The target is a DUF5615 domain-containing protein.

Target sequence: MKLFLDAHISARRIASALRKHGHDVRSADEERALDGWTDERLLELATAEGRIMVTFNARDFARIVRTWADTGRSHSGCLIFVGIRHDEFALIIRRLHDTLALRPDPESWLDAVLLVGRSAP

Starting nanobody, numbered sequentially along the chain: QVQLQESGGGLVQPGGSLRLSCAASGDLSRIIQVGWYRQAPGHQRELVAVKVSDDIALYTESVKGRFTISRDNARKMVYLQMNSLKPEDTAVYYCNAQKRPRGGSRFDFDDYWGQGTQVTVSS

Predicted complex (target, then binder):
Amino acid sequence: MKLFLDAHISARRIASALRKHGHDVRSADEERALDGWTDERLLELATAEGRIMVTFNARDFARIVRTWADTGRSHSGCLIFVGIRHDEFALIIRRLHDTLALRPDPESWLDAVLLVGRSAP
Amino acid sequence: QVQLQESGGGLVQPGGSLRLSCAASGDLSRIIQVGWYRQAPGHQRELVAVKVSDDIALYTESVKGRFTISRDNARKMVYLQMNSLKPEDTAVYYCNAQKRPRGGSRFDFDDYWGQGTQVTVSS
């Protein structure tokens, strides 16, 4: 899967593990040129590259995707962690891996907003 | 520091409706978001819905279109309206609040939980 991890997701701990599982990962944590970009600009970049946005920032991204839906703008998918701490690296990796394995078709992610909690439904 | 108390659970037939309530008390400053979780016997507690701002709520796929989370800040209440209930909605439902700790990063939070209220959907 093609992913975009926002800056507060550890590239060393999480992006590297996802790449070992065969995912195509772009990480804002690895790119100083993206420092200071707004969450909306990051979503625009992820969408331009066909990447699922992955974030802990539920409030800001929920607002952005609501606004985009209301104005007819599409995105390539948004995966939002809820109730998981950003330093729970093993849990984050496992939940991402399992979620992406259950939804492997990139087209199924078009305009999708998925909540990922500590345990599978 | 934050106390949550659920009410409104009960027994209902498939297709029926229930409204859960959650009364919040204590120090409610710095609440980031509120939500509802549920736990069925033999299963892990799962996320149902979260209210991330006064006007934005997010839902898991299994409850979209059937459940509505709302918040009354003046009364310090959180609600879950559950319509078109199915047997698979049978669970103990927990109210949750996340609070930003003093001195933590913007992504740190402390969880607060109620004791839960049983919802049983059965003919």
């Amino acid at each position: 899967m093609k992913l975009f991890l926002d800056a507060h997701i550890s590239a060393r701990r999480i992006a590297s593990a996802l790449r070992k599982h065969g995912h195509d990962v772009r990480s804002a944590d690895e790119e100083r040129a993206l420092d200071g970009w707004t969450d909306e600009r990051l979503l625009e970049l992820a969408t331009a590259e066909g990447r699922i946005m992955v974030t802990f920032n539920a409030r800001d991204f929920a607002r952005i995707v609501r606004t985009w839906a209301d104005t007819g703008r599409s995105h390539s998918g948004c995966l939002i962690f809820v109730g998981i701490r950003h330093d729970e690296f093993a849990l984050i990796i496992r939940r991402l891996h399992d979620t992406l394995a259950l939804r492997p078709d990139p087209e199924s992610w078009l305009d999708a907003v998925l909540l990922v909690g500590r345990s599978a439904p | 520091q934050v106390q949550l108390q659920e009410s409104g659970g009960g027994l209902v037939q498939p297709g029926g409706s229930l409204r859960l309530s959650c009364a919040a008390s204590g120090d409610l400053s710095r609440i980031i978001q509120v939500g509802w979780y549920r736990q069925a016997p033999g299963h892990q507690r799962e996320l149902v819905a979260v209210k991330v701002s006064d006007d934005i709520a997010l839902y898991t796929e299994s409850v979209k279109g059937r459940f509505t989370i709302s918040r009354d800040n003046a009364r310090k209440m959180v609600y879950l309206q559950m319509n078109s209930l199915k047997p698979e909605d049978t669970a103990v439902y927990y109210c949750n609040a996340q609070k930003r700790p003093r001195g933590g990063s913007r992504f740190d939070f402390d969880d607060y939980w109620g004791q839960g209220t049983q919802v049983t959907v059965s003919s």

All structures and outcomes here come from computational prediction, and none has been confirmed by experiment.

## Mutant 1: V52Y + F109Q

Binder V52, in CDR2, rests against A58 and R59 on a target helix. F109, in CDR3, lies along target loop residues G83, I84 and R85, with a backbone hydrogen bond to R85. What happens with tyrosine and glutamine in their places?

Result: A large predicted loss, with no reliable bound structure. Tyrosine may crowd the helix, or glutamine may be a poor substitute for an aromatic ring.

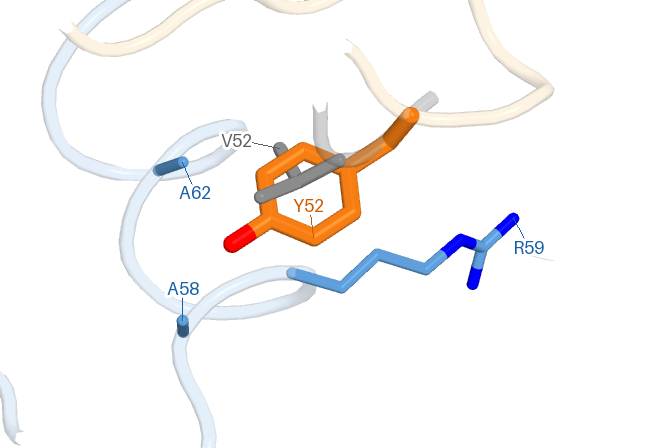
V52Y near target A58, R59 and A62, with the old side chain gray, the new one orange and target residues blue. Here and below, any dashes link polar atoms that lie close in one sampled model; the text counts only contacts that most of the models share.

## Mutant 2: Q33L + F107G + F109Y

Binder Q33, in CDR1, grazes target A58 and V82. In CDR3, F107 leans on target H8, and F109 covers the G83–R85 loop. How does changing all three play out?

Result: The mutant badly underperforms in silico and cannot be placed with confidence. Glycine removes a hydrophobic side chain and may loosen CDR3, though any of the three could be responsible.

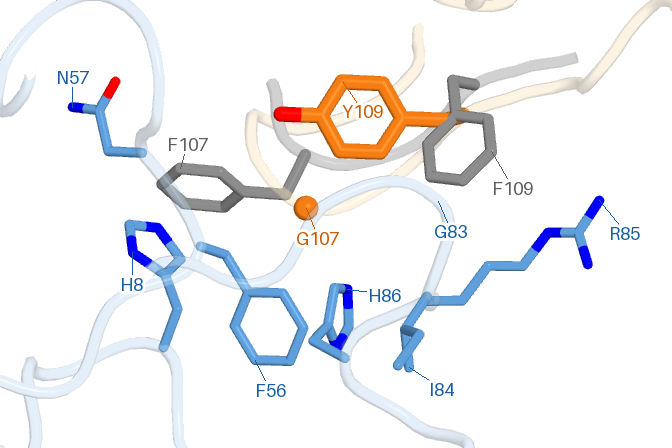
F109Y and F107G near target H8, F56 and G83–H86.

## Mutant 3: I56V + F107A

Binder I56, in CDR2, touches target helix residues A62 and R63, while F107 meets H8. What if both shrink?

Result: Predicted affinity is far lower, and the binding mode is uncertain. Less buried hydrophobic surface at one or both sites is a plausible cause.

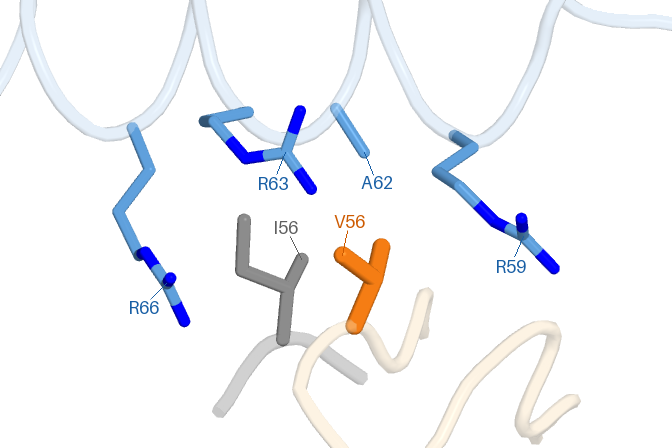
I56V beside target R59, A62, R63 and R66.

## Mutant 4: D55G + L58F

In CDR2, D55 only brushes target R66, while L58 sits between A62 on the helix and L115 on a strand. How do glycine and phenylalanine fare?

Result: The pair is far inferior by the score and yields no trustworthy complex. The ring may not fit leucine's space, or losing the acid near R66 may matter.

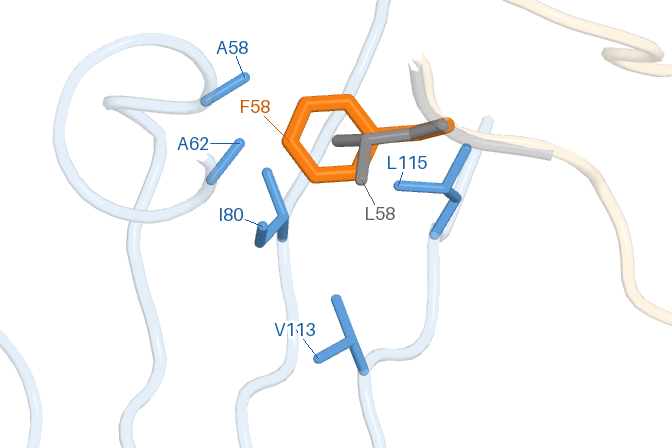
L58F, overlaid on the earlier design's pose, among target A58, A62, I80, V113 and L115.

## Mutant 5: D111R

Binder D111, in CDR3, makes glancing contact with target R85. What does reversing its charge do?

Result: This mutation is expected to hurt badly, and no dependable pose emerges. Repulsion is a likely reason, since target R85 and R118 are both nearby.

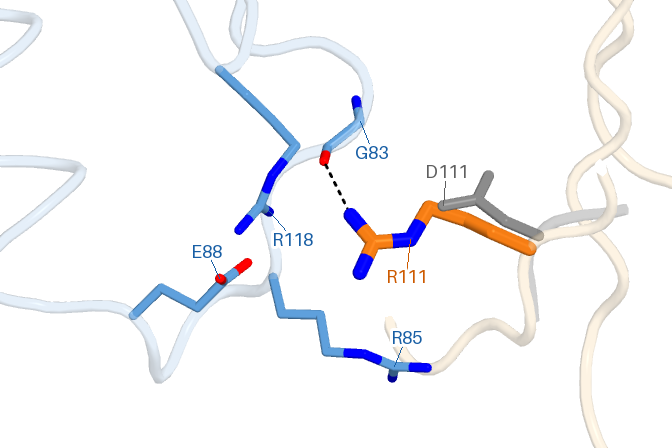
D111R near target G83, R85, E88 and R118.

## Mutant 6: Y59N

Binder Y59, in CDR2, just reaches target L115. Does a smaller polar residue make a difference?

Result: The prediction is essentially unchanged, so the starting design remains the current lead. N59 also skims L115, suggesting that this position contributes little. A salt bridge appears between binder R106 and target D60 without a net benefit.

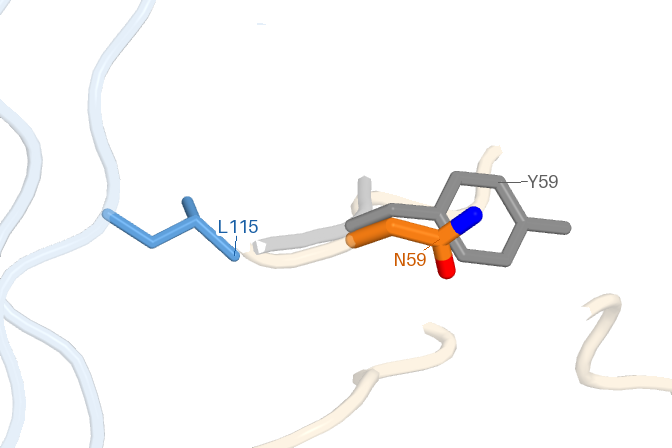
Y59N next to target L115.

## Mutant 7: I32N + F107L + D111L

Binder I32, in CDR1, has no consistent target contact, F107 meets H8, and D111 grazes R85. What comes of an asparagine and two leucines?

Result: A predicted gain makes this the current lead. L107 reaches target F56 and H86 as well as H8, and L111 settles against G83 and R118, while N32 makes no lasting contact. In the binder framework, L47 adds target G117, and E61 forms a salt bridge with target R103. The leucines' broader packing probably helps, although no mutation is tested alone.

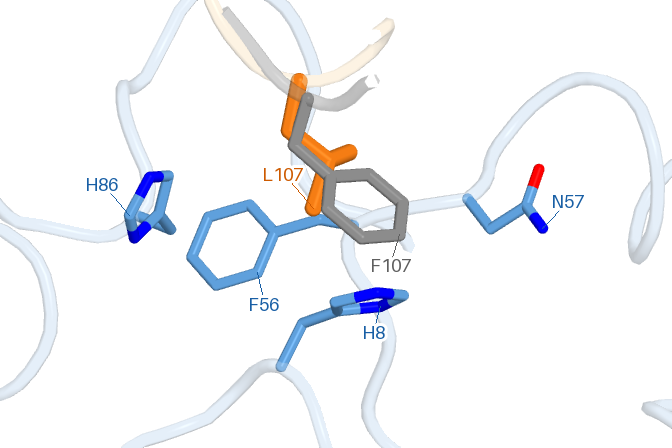
F107L among target H8, F56, N57 and H86.

## Mutant 8: F109L

In the current lead, binder F109 still lies along target G83, I84 and R85. Can leucine do the same job?

Result: Predicted affinity is much lower, with no convincing bound arrangement. Hydrophobicity alone seems insufficient here, perhaps because a flat ring covers the loop better than a branched chain.

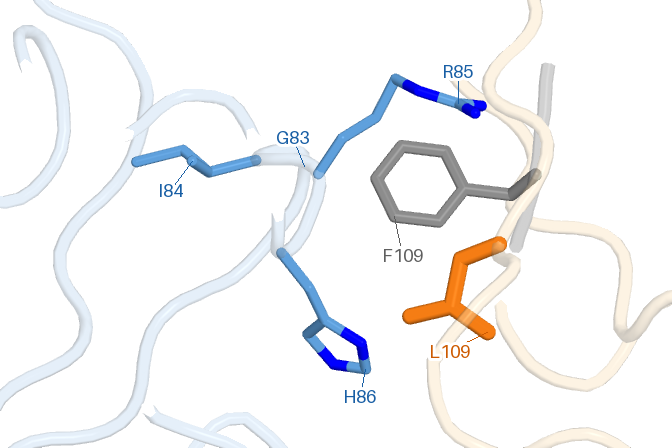
F109L beside target G83, I84, R85 and H86.

## Mutant 9: F109Y

Tyrosine keeps the ring that binder F109 presents to target G83–R85 and adds a hydroxyl. How is that addition received?

Result: The mutant falls far behind the current lead in silico, and its placement is unreliable. The hydroxyl may be costly to bury or may shift the ring.

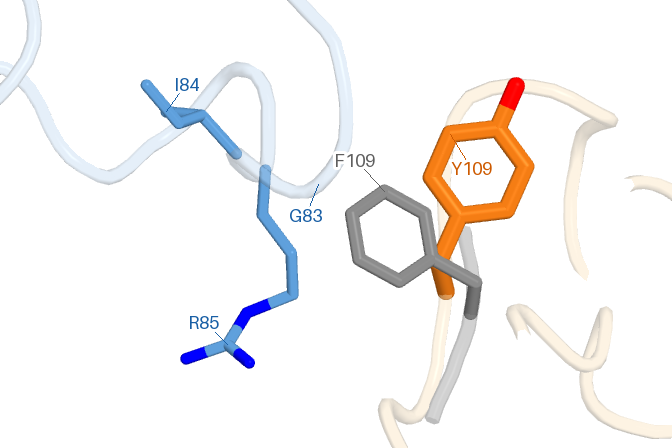
F109Y beside target G83, I84 and R85.

## Mutant 10: I56L

Binder I56 now rests on target R63. Leucine is the same size but branches farther from the backbone. Does that matter?

Result: I56L is superior by the score and joins the current lead. L56 also rests on R63, so the contacts do not explain the gain. Its shape may simply suit the helix surface better.

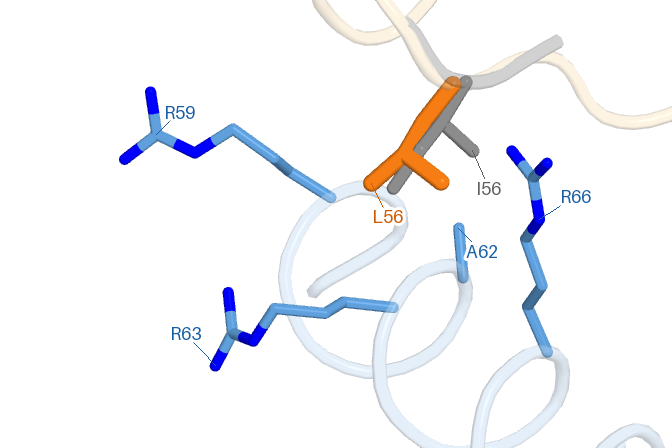
I56L against target R59, A62, R63 and R66.

## Mutant 11: P101R + R106E

In CDR3, P101 has no stable target contact, and R106 lightly touches target N57. What follows from adding one charge and reversing another?

Result: The pair outperforms in silico and becomes the current lead. The reason is unclear, since E106 has no regular partner and R101 sits near the like-charged target R85. Binder L107 shows renewed packing against target F56, so CDR3 may have settled differently.

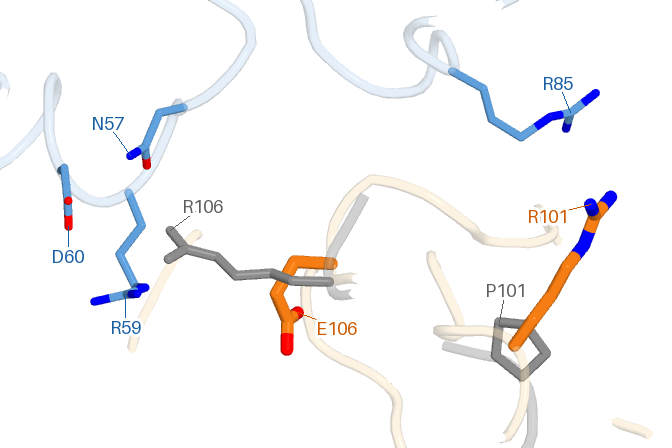
R106E and P101R near target N57, R59, D60 and R85.

## Mutant 12: D55F

In the current lead, binder D55 holds target R66 through a salt bridge and a backbone hydrogen bond. What if it becomes aromatic?

Result: The swap is expected to hurt. F55 finds no persistent contact, so the loss probably comes from giving up both links to R66.

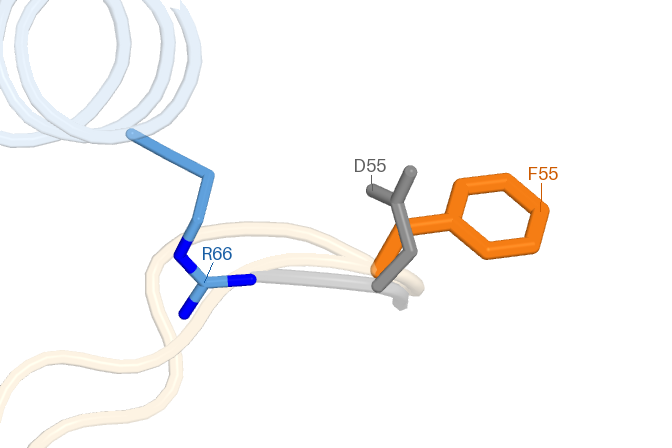
D55F near target R66.

## Mutant 13: L56I + F109Y

Binder L56 now spans target A62, R63 and R66, and F109 keeps its hold on G83–R85. How do isoleucine and tyrosine behave in this background?

Result: This mutant is inferior by the score. I56 keeps the same neighbors. Y109 contacts G83 and R85 and hydrogen-bonds to the I84 backbone, but phenylalanine's packing against I84 and backbone bond to R85 are gone. Binder Y37 also loses target G117. Both substitutions are disfavored in earlier single comparisons, so both may contribute.

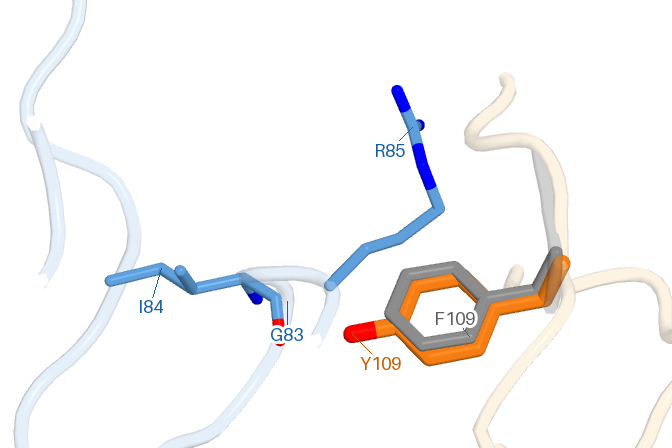
F109Y alongside target G83, I84 and R85.

## Mutant 14: D55S + F109L

Binder D55 pairs with target R66, and F109 covers G83–R85. Can two smaller residues stand in?

Result: The predicted loss is large, and no credible complex forms. Serine cannot make the salt bridge, but F109L, already costly alone, could account for the drop.

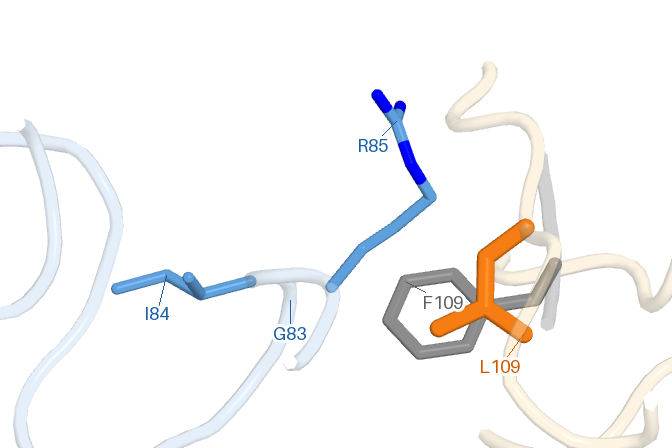
F109L near target G83, I84 and R85.

## Mutant 15: V52P + S53D

In CDR2, V52 touches target A58 and R59, and S53 also lies against R59. What do proline and an acid do beside this arginine?

Result: Predicted affinity is lower. P52 keeps valine's partners, but D53 only grazes R59 and forms no salt bridge. Binder L58 gains target A58, while the D55–R66 salt bridge, the F109–R85 backbone bond and the Y37–G117 contact disappear. A changed CDR2 shape may be shifting the whole binder.

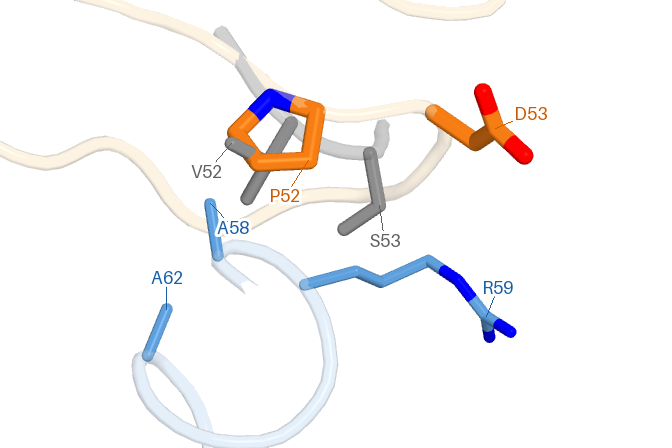
V52P and S53D beside target A58, R59 and A62.

## What this target wants

The best design is mutant 11, carrying I32N + I56L + P101R + R106E + F107L + D111L. It is far superior to the start by the score, and its interface is predicted with confidence.

Final sequence: QVQLQESGGGLVQPGGSLRLSCAASGDLSRINQVGWYRQAPGHQRELVAVKVSDDLALYTESVKGRFTISRDNARKMVYLQMNSLKPEDTAVYYCNAQKRRRGGSELDFDLYWGQGTQVTVSS

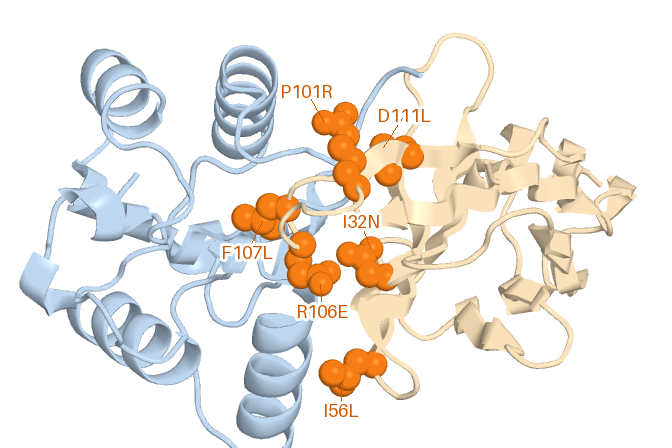
The final complex, with the target pale blue, the binder pale orange and side chains that differ from the start as orange spheres.

In CDR3, the predictions favor phenylalanine at 109 against the target's G83–R85 loop, as every mutant that replaces it loses ground. Leucines at 107, against target H8, F56 and H86, and at 111, against G83 and R118, extend the hydrophobic contact, though their support comes from a combined mutant.

Along the target's A58–R66 helix, the predictions favor leucine over isoleucine at binder position 56 and aspartate at 55 to pair with R66. V52, S53 and L58 are best left as they are on this evidence. The framework completes the modelled interface, with L47 on target V82, L115 and G117, E61 paired with R103, and Y37, Q44 and R45 along the G117–P121 loop.

The predictions argue against arginine at binder position 111, phenylalanine at 55, and leucine or tyrosine at 109. Very small residues at 107 and bulky rings at 52 or 58 also look risky, although they appear only alongside other mutations.